# Residue swaps in a minibinder against a BlaI/MecI/CopY family regulator

The target was a BlaI/MecI/CopY family transcriptional regulator from the PVC group.

Target sequence: MARKRLDELGHLQQDVMEVIWREGEATVQQVRDALAGRNPAYTTVLSVLQKLEKAGWVTHRQSGRSYIYSALRSREQEGSNALRTFMDRVFRGDPALLLQHLIDDERLSDGDLAALRAMIETRRKERDTDGA

Starting binder sequence: DSEAYEIVVRFIIKLMIKEIKDILKNSKDKDLSEAAEEFAEFMHDKLKKALKKAGVPDEEYLKDVQADLKELLLFIVMEIKADKKKKKKQ

All structures and binding effects described here were predicted computationally, and none is an experimental observation.

## The surfaces around target Trp21 and Met87

The first design carried p.Phe75Met in binder helix 3, where the phenylalanine lay against target Leu6, Trp21, Arg75, Glu78, Gly79 and Ala82. The modelled interface deteriorated sharply. The binder could not be placed reliably, so no new contacts could be assigned, but a flexible methionine was probably a poor substitute for a broad, rigid ring.

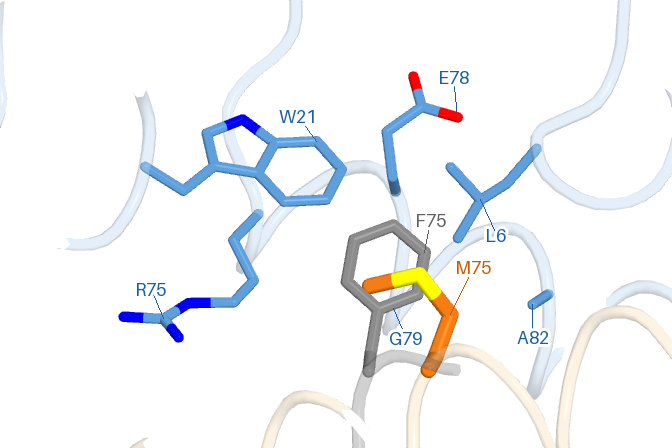
The p.Phe75Met swap beside target Leu6, Trp21, Arg75, Glu78, Gly79 and Ala82, with the old side chain in gray, the new one in orange and target residues in blue. Here and below, any dashes link polar atoms that lie close in one sampled model; the text follows the consensus of the predictions, so the two can differ.

In binder helix 1, p.Val9Ala shortened a side chain that rested on target Leu83 and Met87. This swap was predicted to boost binding greatly, and the design became the parent sequence, the basis for subsequent swaps and comparisons. Alanine kept both contacts, while binder Val8 and Ile12 reached target Met87 and binder Tyr5 formed a hydrogen bond to the backbone of target Arg84. Although binder Asp68 and Glu71 lost some packing, the smaller residue seemed to let helix 1 settle more snugly.

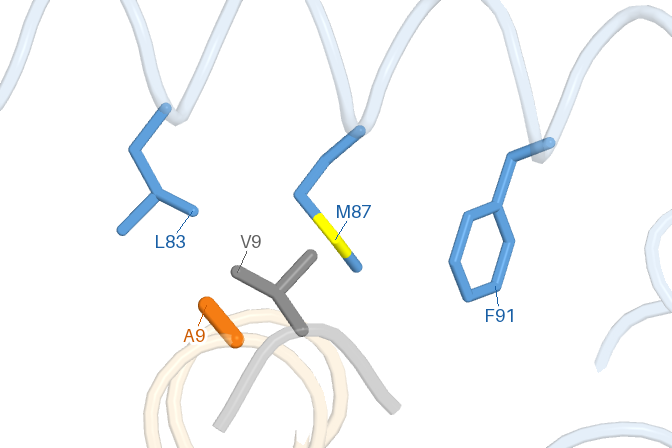
The p.Val9Ala swap with target Leu83, Met87 and Phe91.

With Ala9 in place, p.Phe75Met was applied to the same ring, still seated between target Leu6, Trp21 and their neighbors. The design was far inferior by the score. Methionine reached target Trp21, Arg75, Glu78 and Gly79 but missed Leu6 and Ala82, suggesting that it filled the site incompletely.

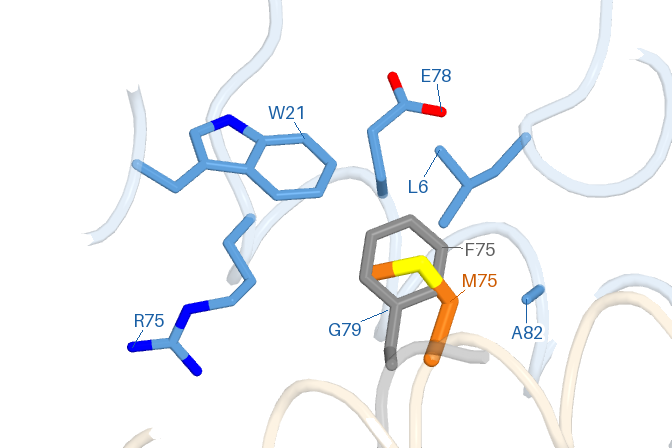
The p.Phe75Met swap among target Leu6, Trp21, Arg75 and Ala82.

Next, p.Ala9Met lengthened the binder residue facing target Leu83 and Met87. The result was expected to be a weaker binder than the parent sequence. Methionine touched both residues, but binder Val8 lost its contact with target Met87. Since alanine had outperformed both valine and methionine, extra bulk here probably held the helix away from the target.

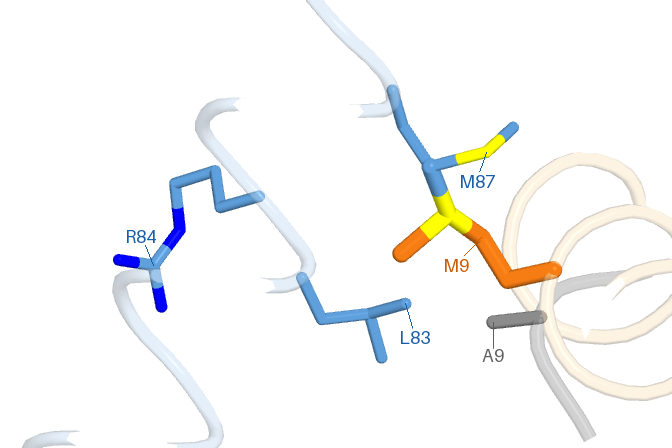
The p.Ala9Met swap next to target Leu83, Arg84 and Met87.

## Binder helix 1 and the start of helix 3

The swap p.Leu24Lys placed a positive charge at a helix 1 position that had no persistent contact with the target. Predicted binding was essentially unchanged, and the parent sequence was retained. Lysine also made no lasting contact, which likely explained the tolerance.

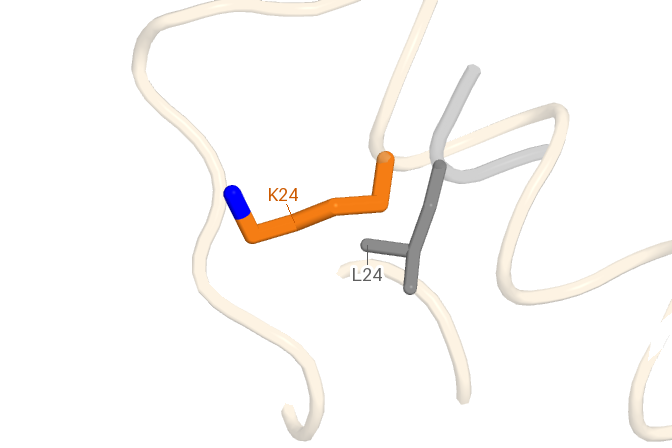
The p.Leu24Lys swap, with no target residue near enough to be drawn.

Earlier in that helix, p.Phe11Val replaced a ring that leaned on target Asp112 and Leu116. The modelled interface deteriorated. Valine only grazed those residues and target Leu108, so it was probably too short to span the gap.

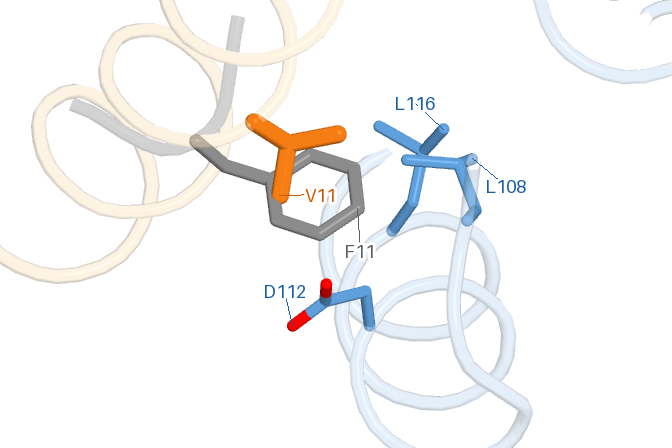
The p.Phe11Val swap facing target Leu108, Asp112 and Leu116.

In binder helix 3, Tyr61 lay across target Arg89 and Gly93 before the swap p.Tyr61Pro. This design was expected to be a much weaker binder. Proline held no stable contact with the target, and binder Met16 parted from target Phe86. Loss of the aromatic surface could have been responsible, as could proline's tendency to disturb a helix.

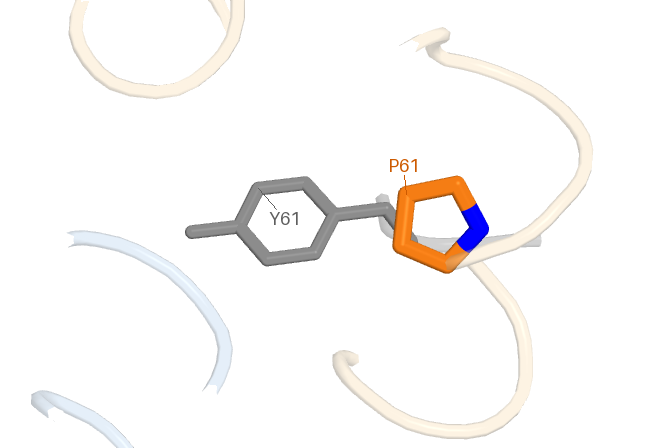
The p.Tyr61Pro swap, with the old binder superimposed on the new pose and no target residue close enough to show.

The following design introduced p.Leu15Phe in helix 1, where leucine met target Leu108. By the score it was about level with the parent sequence, and it was not carried forward. Phenylalanine kept that contact, and binder Tyr61 gained hydrogen bonds to the backbone of target Arg89 and Val90. The site appeared to have room for a larger hydrophobic group without rewarding it.

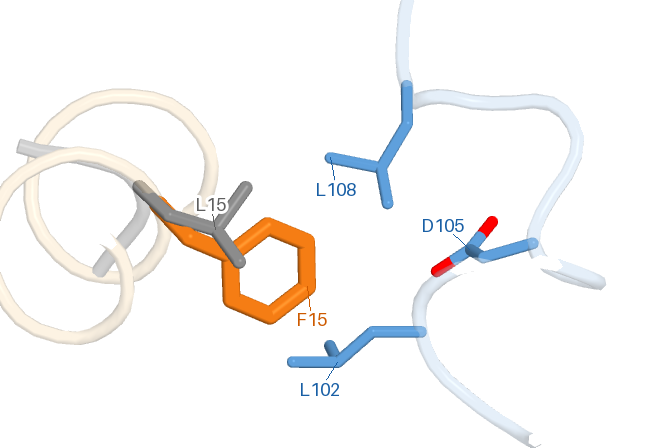
The p.Leu15Phe swap near target Leu102, Asp105 and Leu108.

## Target arginines and the hydrophobic center

Toward the end of binder helix 3, p.Ala82Glu replaced an alanine that only brushed target Arg75. The swap had little effect on predicted binding and was not kept. Glutamate formed a salt bridge with that arginine, and binder Lys81 formed another with target Glu18. Such pairs at the edge of an interface may gain little over their interactions with water.

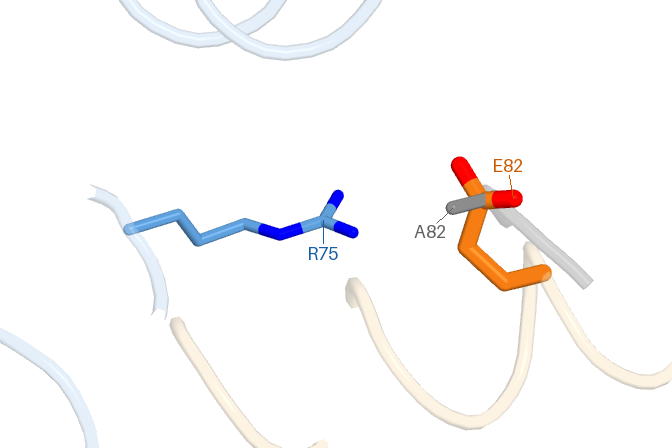
The p.Ala82Glu swap opposite target Arg75.

Glu19 of binder helix 1 both lay along target Arg107 and paired with its charge; p.Glu19Asp shortened it by one carbon. This was predicted to diminish binding. Aspartate preserved the salt bridge but lost the packing, and the binder shifted, bringing its Asp31 near the like charge of target Asp15. Binder Tyr5 and Met16 also lost contacts with target Arg84 and Phe86, respectively. Reach therefore seemed to matter in addition to charge.

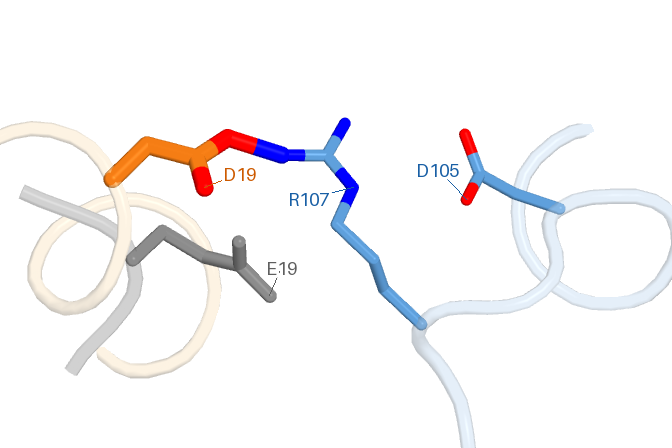
The p.Glu19Asp swap with target Asp105 and Arg107.

The swap p.Ile12Val trimmed a helix 1 residue nestled against target Met87 and Leu99. The design scored about the same as the parent sequence, which stayed in place. Valine gave up both contacts and only skimmed target Leu102, while binder Tyr61 gained a hydrogen bond to the backbone of target Arg89. The contacts did not clearly explain why this loss cost so little.

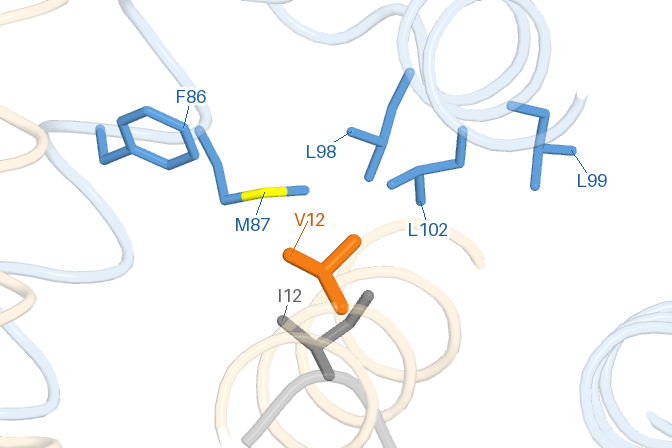
The p.Ile12Val swap amid target Phe86, Met87, Leu98, Leu99 and Leu102.

In helix 3, p.Asp68Leu exchanged a binder residue that formed salt bridges with target Arg5 and Arg89 and sat against Thr85 and Phe86. The design was inferior by the score. Leucine touched target Thr85, Phe86 and Arg89, but both salt bridges disappeared, as did the hydrogen bond from the backbone of binder Ala67 to target Arg5. Hydrophobic contact apparently could not replace a negative charge between these arginines.

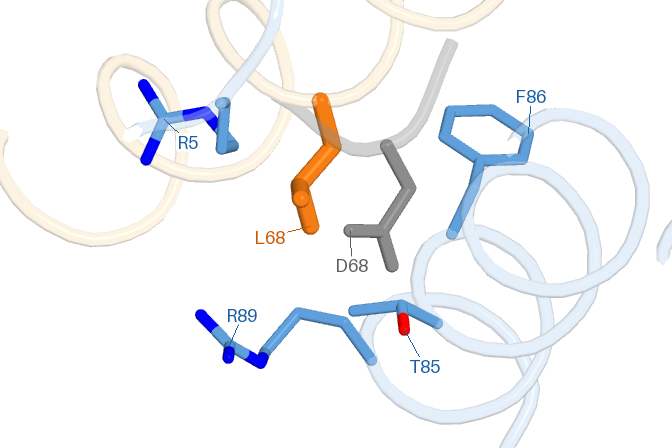
The p.Asp68Leu swap among target Arg5, Thr85, Phe86 and Arg89.

Binder Leu15, the neighbor of target Leu108, was then changed by p.Leu15Ile. The modelled interface neither improved nor deteriorated appreciably, so leucine remained. Isoleucine maintained the contact, and binder Val8 gained one with target Leu99. Together with the phenylalanine variant, this suggested that the position accepted hydrophobic side chains of several shapes.

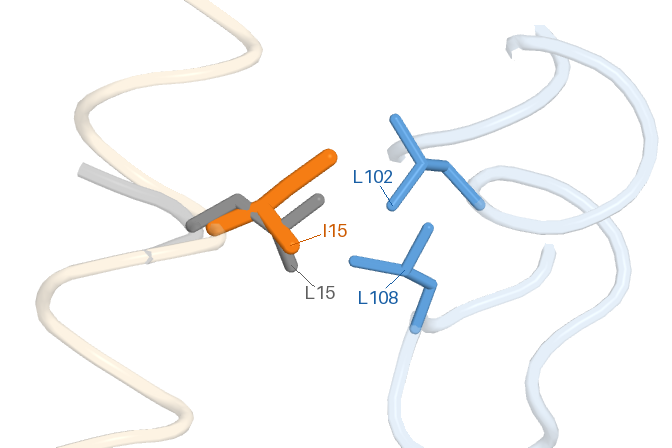
The p.Leu15Ile swap beside target Leu102 and Leu108.

At the adjacent position, p.Met16Gln put an amide in place of a binder methionine that rested on target Phe86. A large drop in binding was predicted. Glutamine left Phe86 and made only a glancing contact with target Arg107, while binder Ile13 and Met43 lost their hold on target Leu83 and Leu102, respectively. A polar group was probably ill suited to this hydrophobic center and loosened the surrounding packing.

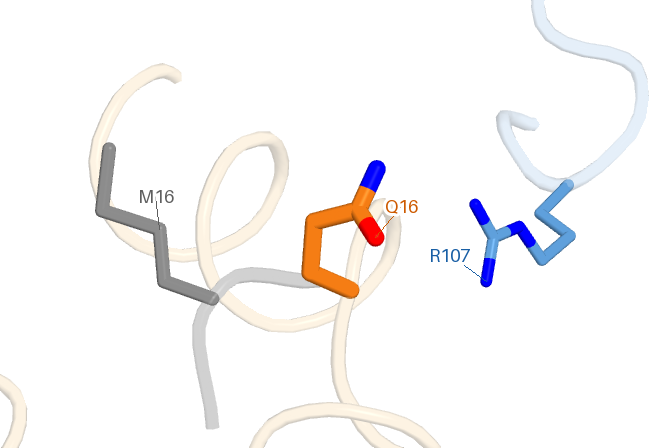
The p.Met16Gln swap near target Arg107, with the old binder superimposed on the new pose.

## Binder helix 3 and the target's N-terminal region

The swap p.Met78Lys altered a binder side chain lying against target Glu18, Trp21 and Arg75. The design was far inferior by the score. No dependable binding arrangement emerged, which left the cause uncertain. Lysine might have paired with target Glu18, but its charge plausibly fitted badly beside Trp21 and the positive Arg75.

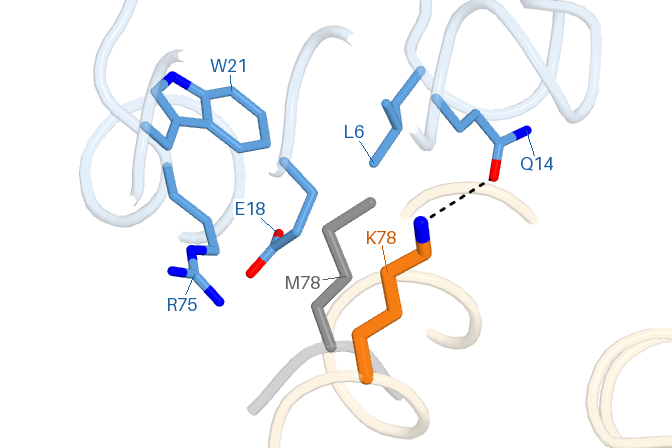
The p.Met78Lys swap with target Leu6, Gln14, Glu18, Trp21 and Arg75.

Binder Glu71 touched target Arg5, Leu6 and Asp7 and hydrogen-bonded to the backbone of the latter two, with its charge close to that of Asp7. It was replaced through p.Glu71Asn. The modelled interface improved, and this design became the parent sequence. Asparagine retained the contacts with target Arg5 and Asp7, including the Asp7 backbone hydrogen bond, but lost those with Leu6. Relief of charge repulsion probably outweighed that loss.

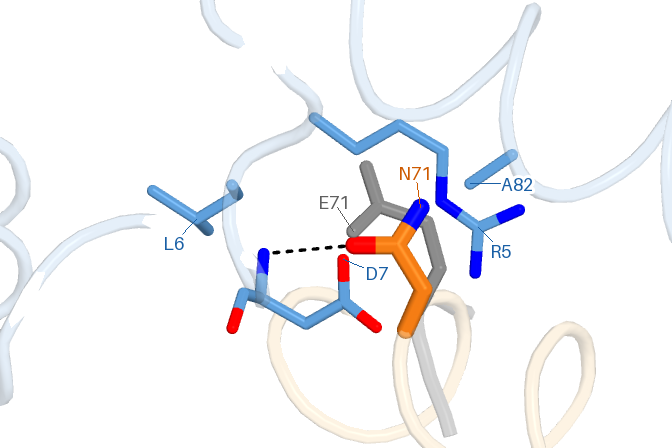
The p.Glu71Asn swap alongside target Arg5, Leu6, Asp7 and Ala82.

On the parent sequence bearing Ala9 and Asn71, p.Phe75Met again replaced the ring that contacted target Leu6, Trp21, Arg75, Glu78, Gly79 and Ala82. The design was expected to be a far weaker binder. Methionine reached all of these except Ala82. Its poor showing in every background, even with most contacts intact, suggested that the ring's shape and rigidity mattered.

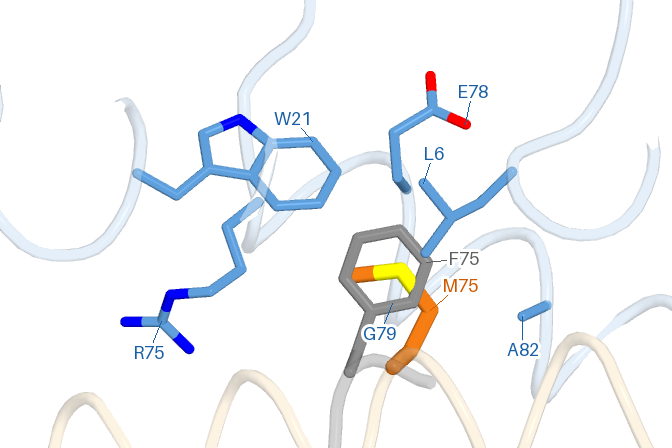
The p.Phe75Met swap surrounded by target Leu6, Trp21, Arg75, Glu78, Gly79 and Ala82.

## The interface as a whole

The best design combined p.Val9Ala and p.Glu71Asn. It was far superior to the starting binder by the score, and its interface was predicted with confidence.

Final binder sequence: DSEAYEIVARFIIKLMIKEIKDILKNSKDKDLSEAAEEFAEFMHDKLKKALKKAGVPDEEYLKDVQADLKNLLLFIVMEIKADKKKKKKQ

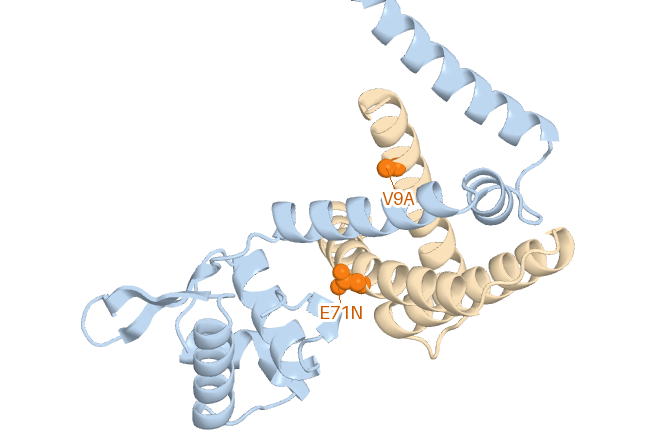
The whole final complex, with the target in pale blue, the binder in pale orange and the side chains that differ from the start as orange spheres.

Along binder helix 1, the predictions favored a small alanine at position 9 against target Leu83 and Met87, a large ring at 11 reaching target Leu116, and hydrophobic methionine at 16 on target Phe86. At binder position 19, they preferred glutamate to the shorter aspartate for engaging target Arg107. Binder positions 12, 15, 24 and 82 tolerated the swaps tried without a clear gain.

Along helix 3, they favored tyrosine at binder position 61 over target Arg89 and Gly93, aspartate at 68 between target Arg5 and Arg89, and neutral, hydrogen-bonding asparagine at 71 beside target Asp7. The surface around target Trp21 was best served by phenylalanine at binder position 75 and methionine at 78. The binder features to avoid, according to the predictions, were bulk at 9, shorter side chains at 11 or 19, proline at 61, loss of the charge at 68, negative charge at 71, methionine at 75, and polar or charged groups at 16 and 78.